User: The target is PqqD, a pyrroloquinoline quinone biosynthesis protein from the Terrabacteria group. Its site mixes oily side chains with charged ones and exposed backbone. How can a nanobody cover the former without stranding the latter?

Target: MGWTRSSTPRLARGVRLRWDPGRGRHLLLLPERVVVLNETAGAILELCDGERPVSDVVREMEARYGARGIESDVLEFLERMNEEGWIT

Starting nanobody: QVQLVESGGGLVQAGGSLRLSCAASGFTFSRRNMHWYRQAPGKEREWVAAILAGDGRTHYADSVKGRFTISRDNAKNTVYLQMNSLKPEDTAVYYCNVLLLSPGFDLNQYWGQGTQVTVSS

Co-folded model of the target and the binder:
């Protein structure tokens, strides 16, 4: 796993995140298609601004759910997004 | 197919104890963090406890810390919640929860159907 608590993820070049009020979902706009995201995936990617470390992303997500113990799930999600070339 | 099935709920007097179980299937249980949530009548669902895969570290909401213990048995694909010193405010439907990265690109929450715990004064 190449991502750590201190990594600062951001959307890759050519990838945009948009809110779709009609669906109530975030859309990940890719060069060749659009991916409709669920609430959790959208919330995580909304926090990926290239400045915020993963530890802060985790803290924000935990606060939103009132939960603890999700760091490894967030890291796994980010690794998948990186494998697809959608975040750096 | 992910399934989570809670059991062990019931009626208990204040100060009593109860042990909840959640049988899991459809994913690699030993590799996933497991959570308990609860929902009291008229309230939003609230997180109660987590047990991490790997080192088995546990986390608890402040309202239950010291009274509830989460544990897991990876051989049985089961997570438990031991609830001691129960109070009427612990009355709720208790839900087992897992967060899984789907074959798509979503990080999904999966829920059981819940088990009712009622604590009488």
């Amino acid at each position: 796993m190449g991502w750590t608590r201190s990594s600062t993820p951001r959307l890759a070049r050519g990838v945009r995140l948009r809110w779709d009020p009609g669906r109530g979902r975030h859309l990940l706009l890719l060069p060749e298609r659009v991916v409709v995201l669920n609430e959790t995936a959208g919330a995580i990617l909304e926090l990926c601004d290239g400045e915020r470390p993963v530890s802060d992303v985790v803290r924000e997500m935990e606060a939103r759910y009132g939960a603890r113990g999700i760091e490894s799930d967030v890291l796994e999600f980010l690794e998948r997004m990186n494998e697809e070339g959608w975040i750096t | 197919q992910v399934q989570l099935v809670e059991s062990g709920g019931g009626l208990v007097q204040a100060g009593g104890s109860l042990r909840l179980s959640c049988a899991a299937s459809g994913f690699t249980f030993s590799r996933r963090n497991m959570h308990w949530y609860r929902q009291a009548p008229g309230k939003e669902r609230e997180w109660v406890a987590a047990i991490l895969a790997g080192d088995g570290r546990t986390h608890y909401a402040d309202s239950v810390k010291g009274r509830f213990t989460i544990s897991r048995d990876n051989a049985k694909n089961t997570v438990y919640l031991q609830m001691n010193s129960l109070k009427p405010e612990d009355t709720a439907v208790y839900y087992c929860n897992v967060l899984l990265l789907s074959p798509g690109f979503d990080l999904n929450q999966y829920w059981g159907q819940g088990t009712q715990v009622t604590v009488s004064s």

Reply: It must match each patch chemically, since burying a polar group without a partner costs energy. All structures and outcomes here are computed, and none is measured. Numbering is sequential along each chain, and each round is compared with the reference, the best design so far.

User: What about mutating phenylalanine 105 to tyrosine and aspartate 106 to asparagine in CDR3?

Reply: The pair is predicted to bind more tightly and becomes the reference. Tyr105 keeps the ring's contacts with target Arg80, Met81, Glu84 and Trp86, adding Val35. Asn106 retains the hydrogen bond to target Asn38's backbone and also reaches Leu37. Either could supply the gain.

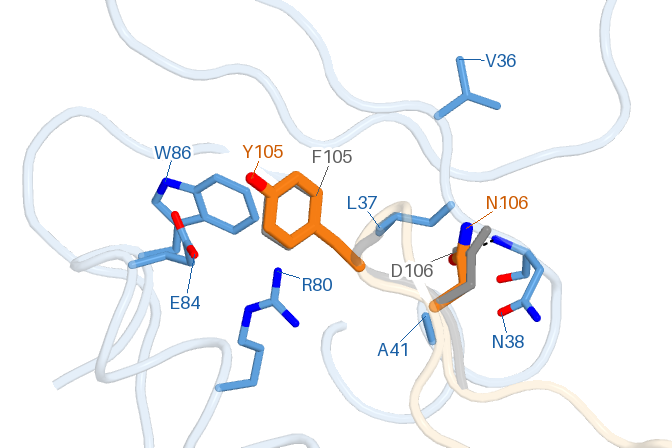
Tyr105 and Asn106 near target Leu37, Asn38 and Trp86, with old side chains gray, new ones orange and target residues blue. The close-ups each come from a single predicted structure, whose polar contacts are dashed; the text goes by what most predictions agree on, which may be fewer bonds.

User: And asparagine 108 to tyrosine?

Reply: It is far inferior by the score. A hydrogen bond to target Asn38 becomes mere contact, suggesting that the small amide suits this polar partner. Binder Leu101 and Leu107 also lose contacts.

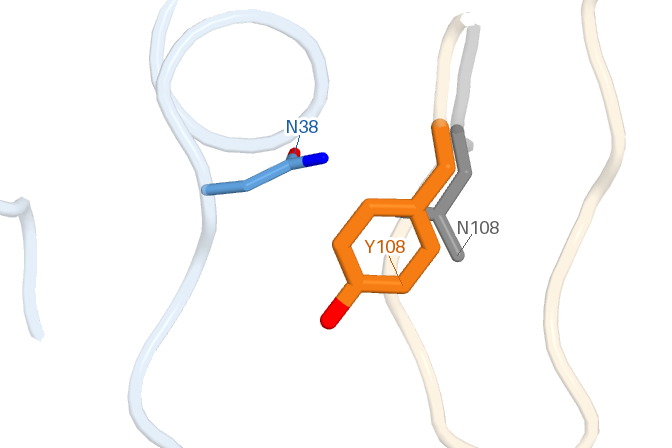
Asparagine 108 to tyrosine beside target Asn38.

User: Asparagine 33 to aspartate in CDR1, with leucine 107 to valine?

Reply: This is less likely to bind, by the model. Asn33 hydrogen-bonds to target Ser72, Asp73 and the Gly69 backbone. Aspartate finds new backbone bonds but puts negative charge near Asp73, while the shorter Val107 loses touch with that residue. Both may contribute.

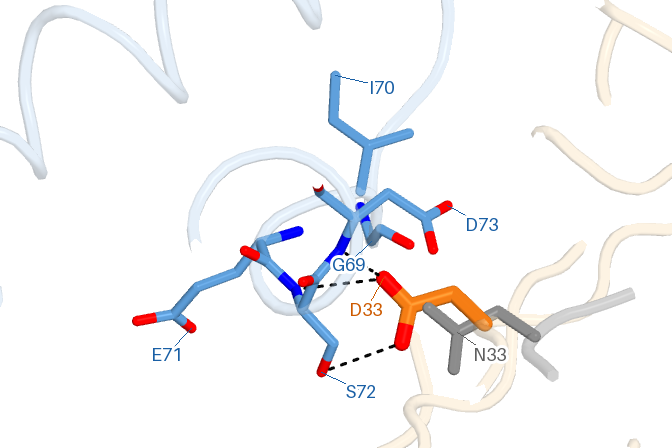
Asparagine 33 to aspartate by target Gly69, Ser72 and Asp73.

User: Tyrosine 105 back to phenylalanine, with leucine 107 to aspartate?

Reply: Predicted binding is much weaker, with no reliable placement. Leu107 lies against target Thr40, Asp73 and Phe77, an awkward setting for a carboxylate. Since the starting design accommodates Phe105, Asp107 is the likelier cause.

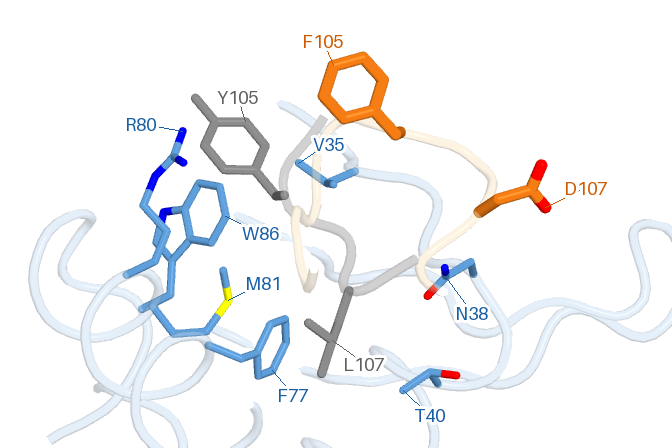
Phe105 and Asp107 overlaid on the earlier pose, near target Thr40, Phe77 and Trp86.

User: Leucine 99 to aspartate?

Reply: By the score it is far inferior, and its pose is uncertain. Leu99 rests on target Ile70 and Asp73, so aspartate probably sacrifices hydrophobic contact while adding repulsion.

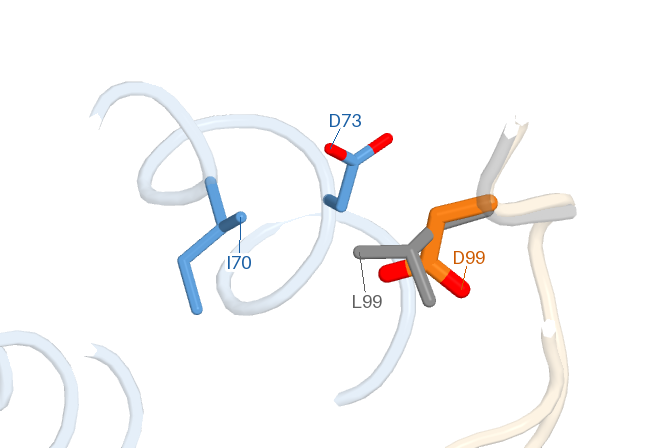
Leucine 99 to aspartate overlaid on the earlier pose, by target Ile70 and Asp73.

User: Tyrosine 105 to aspartate and glutamine 109 to arginine?

Reply: The model finds binding far less likely and settles on no pose. Gln109 has no steady contact to lose, whereas Tyr105 covers target Met81 and Trp86 beside Glu84. Replacing that ring with an acid is the more plausible liability.

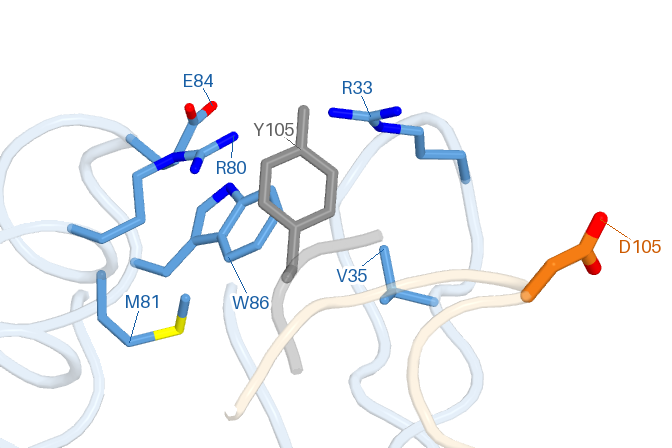
Tyrosine 105 to aspartate overlaid on the earlier pose, near target Met81, Glu84 and Trp86.

User: Arginine 32 to asparagine in CDR1, and alanine 50 to glutamine in CDR2?

Reply: Together they are predicted to bind much more weakly, without a dependable pose. Asparagine cannot replace Arg32's salt bridges to target Asp73 and Glu76, and glutamine may crowd target Arg68, which Ala50 only grazes.

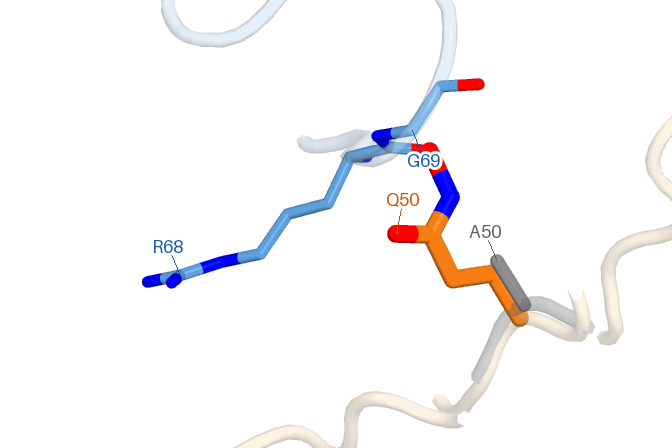
Alanine 50 to glutamine near target Arg68 and Gly69.

User: Could leucine 99 to lysine pair with target Asp73?

Reply: It is far inferior by the score. Lysine still touches target Ile70 but loses Asp73 and forms no salt bridge, while binder Leu107 loses target Phe77. With both charges faring poorly, this position appears to need a nonpolar side chain.

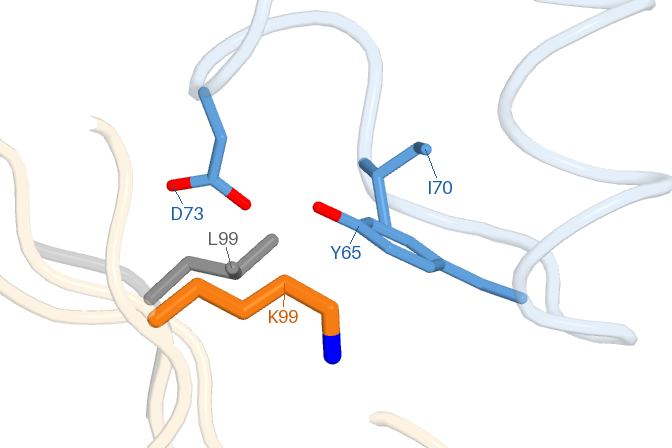
Leucine 99 to lysine near target Tyr65, Ile70 and Asp73.

User: Leucine 99 to glutamine, with leucine 101 to tyrosine?

Reply: This pair is far less likely to bind, by the model, and cannot be placed reliably. Glutamine again brings polarity to target Ile70, which could suffice. The effect of replacing Leu101, which contacts target Glu76, Phe77 and Arg80, cannot be separated out.

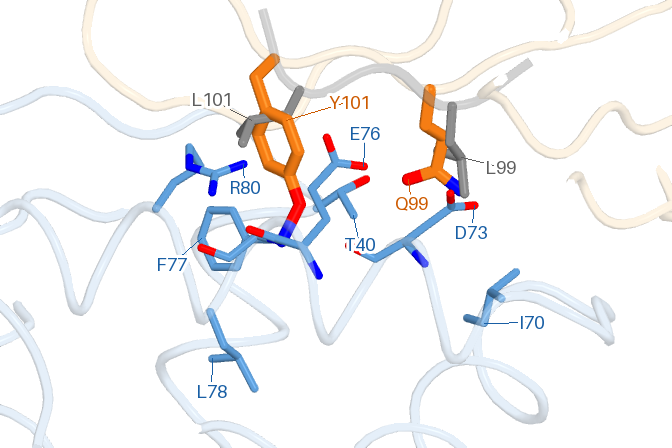
Gln99 and Tyr101 near target Ile70, Asp73 and Phe77.

User: Leucine 101 and tyrosine 105 both to methionine?

Reply: Much weaker binding is predicted. Met101 loses target Glu76, Met105 loses Val35, and binder Leu107 loses Asp73. Hydrophobicity alone seems insufficient, perhaps because flexible chains fit less snugly.

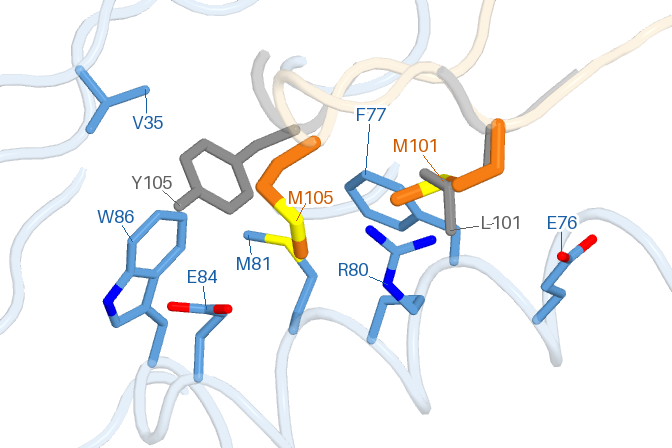
Met101 and Met105 near target Val35, Phe77 and Trp86.

User: Leucine 52 to asparagine in CDR2?

Reply: It is about level by the score, so the reference stays. Contact with target Gly69 becomes a hydrogen bond to its backbone, apparently an even trade.

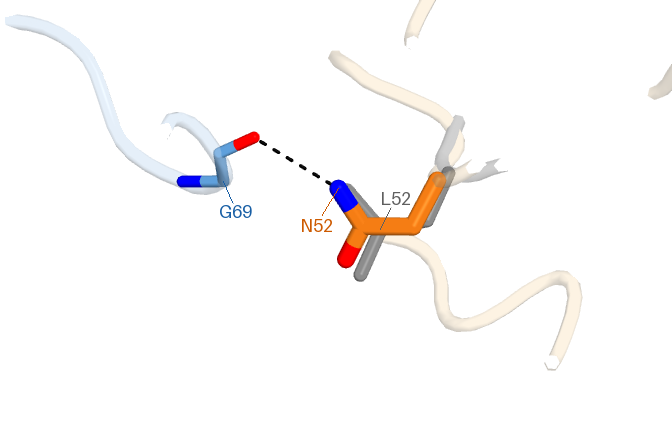
Leucine 52 to asparagine beside target Gly69.

User: Histidine 35 to tryptophan in CDR1?

Reply: Predicted binding is essentially unchanged, and the mutation is not kept. Histidine only brushes the target, whereas tryptophan contacts Ile70 and hydrogen-bonds to the Arg68 backbone. The contacts do not explain why this brings no gain.

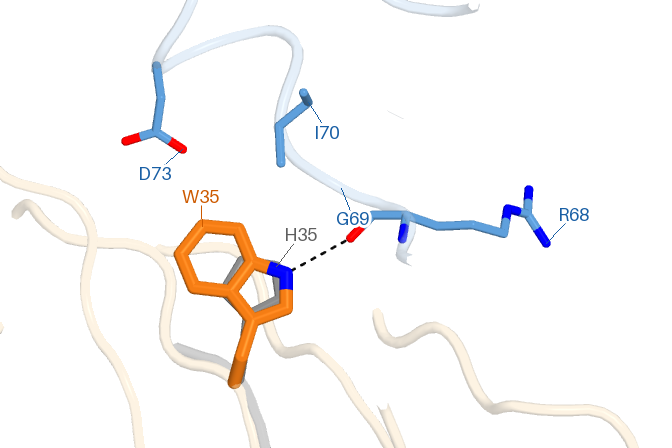
Histidine 35 to tryptophan by target Arg68, Gly69 and Ile70.

User: Tyrosine 105 to aspartate, with leucine 107 to proline?

Reply: The result is far inferior by the score, and the pose shifts. Asp105 leaves the patch around target Trp86 for a salt bridge with Arg25. Proline, lacking a backbone NH, loses Leu107's hydrogen bond to target Asn38 and keeps no steady contact. The new ion pair apparently cannot compensate.

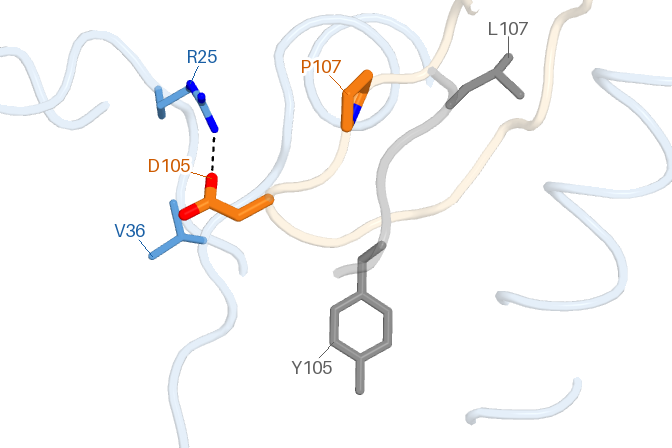
Asp105 and Pro107 near target Arg25 and Val36, with the old binder overlaid on the new pose.

User: Leucine 101 to tyrosine, with glutamine 109 to histidine?

Reply: This is more likely to bind, by the model, and becomes the reference. Tyr101 keeps target Phe77 and Arg80 and trades Glu76 for Met81, although binder Tyr105 loses Arg80. His109 only skims target Thr40, so the ring's more hydrophobic footing is a plausible but unisolated cause. It also points to Gln99 as the problem in the earlier pairing.

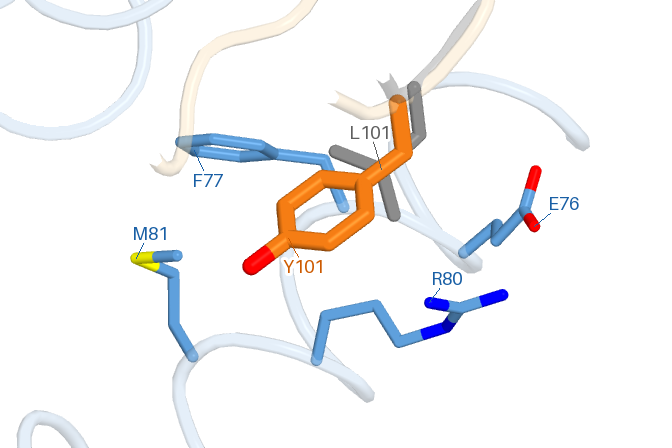
Leucine 101 to tyrosine among target Glu76, Phe77, Arg80 and Met81.

User: Glycine 104 to aspartate?

Reply: It is superior by the score and is carried into the reference. Glycine grazes target Val35 and Val36, and aspartate only Val35, so direct contacts do not explain the gain. Aspartate may restrict the loop's flexibility.

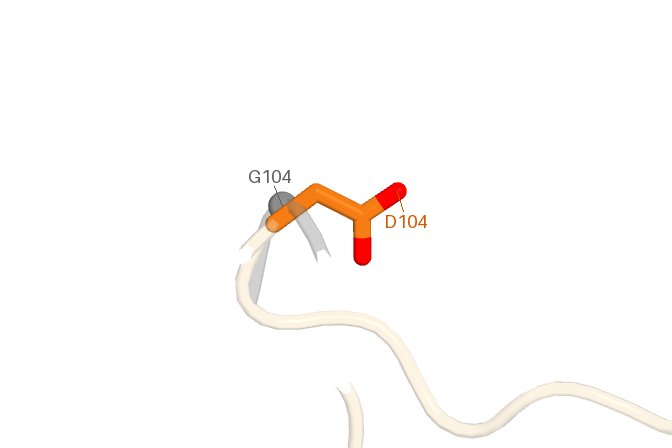
Glycine 104 to aspartate, with no target residue close enough to draw.

User: Arginine 32 to phenylalanine and asparagine 33 to methionine?

Reply: They are predicted to bind far more weakly, with no trustworthy pose. These nonpolar side chains cannot reproduce Arg32's salt bridge to target Glu76 or Asn33's hydrogen bonds, probably leaving polar groups unpaired.

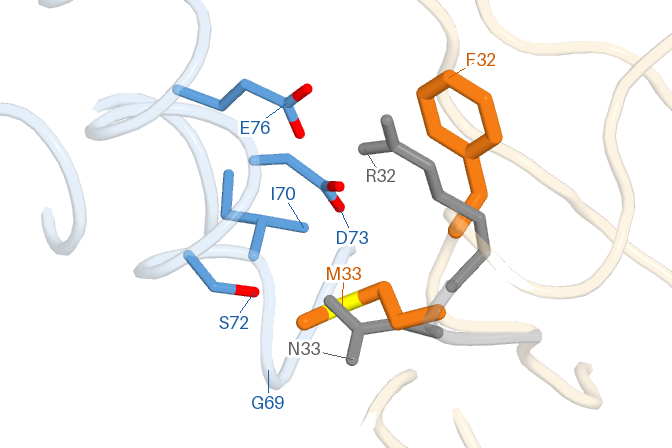
Phe32 and Met33 near target Ser72, Asp73 and Glu76.

User: Tyrosine 105 to glutamine and asparagine 106 to isoleucine?

Reply: Binding is much less likely, by the model, and the placement is unclear. In the reference, Tyr105 covers its hydrophobic patch and hydrogen-bonds to target Arg33, while Asn106 bonds to the backbone of target Val36 and Asn38. Losing either the ring or the amide could be costly.

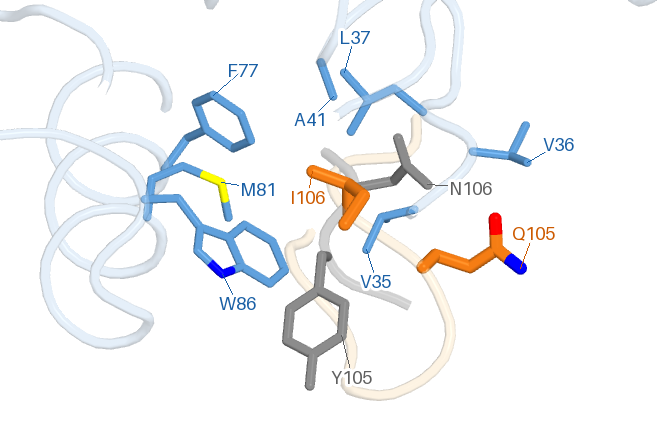
Gln105 and Ile106 near target Val36, Leu37 and Trp86.

User: Asparagine 33 and tyrosine 101 both to histidine?

Reply: By the score, this is far inferior. His33 merely touches target Ser72, losing asparagine's hydrogen bonds. His101 gains a bond to target Glu76 but gives up Arg80 and Met81. Binder Ser102 and Tyr105 pick up Arg80, apparently without making up the loss.

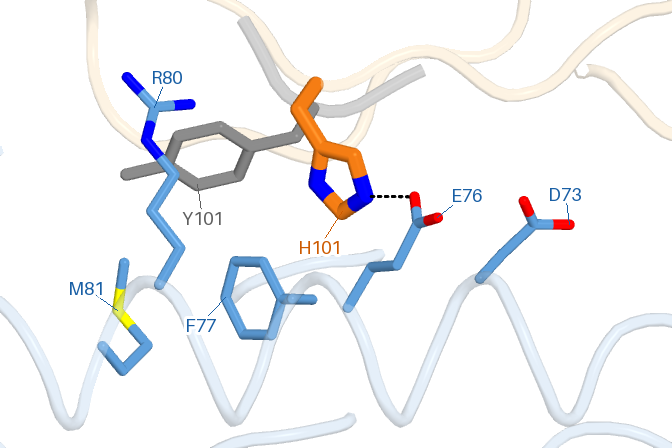
Tyrosine 101 to histidine near target Glu76, Phe77, Arg80 and Met81.

User: Which design is best overall?

Reply: The one carrying Tyr101, Asp104, Tyr105, Asn106 and His109. It is predicted to bind much more tightly than the start, with a confidently modelled interface.

Final nanobody: QVQLVESGGGLVQAGGSLRLSCAASGFTFSRRNMHWYRQAPGKEREWVAAILAGDGRTHYADSVKGRFTISRDNAKNTVYLQMNSLKPEDTAVYYCNVLLYSPDYNLNHYWGQGTQVTVSS

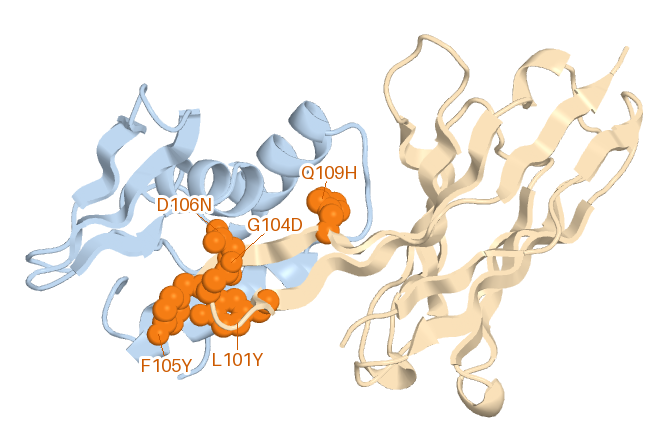
The whole final complex, with the target pale blue, the binder pale orange and side chains differing from the start as orange spheres.

User: What does this target want from a binder?

Reply: The predictions favor a hydrophobic CDR3 core: leucine at 99 against target Ile70, leucine at 107 against Thr40 and Phe77, and tyrosines at 101 and 105 over the surface spanning Phe77, Met81 and Trp86. Around it they favor polar partners: binder Arg32 for target Glu76, Asn33 for Ser72 and Asp73, and Asn106 and Asn108 for the loop at Asn38. Aspartate is favored at 104, while binder positions 35 and 52 tolerate the substitutions tried.

They disfavor charge at 99 and bulk replacing Asn108. Less certainly, because those mutations come in pairs, they disfavor acids at 105 or 107, losing the ring at 105, and replacing Arg32 or Asn33.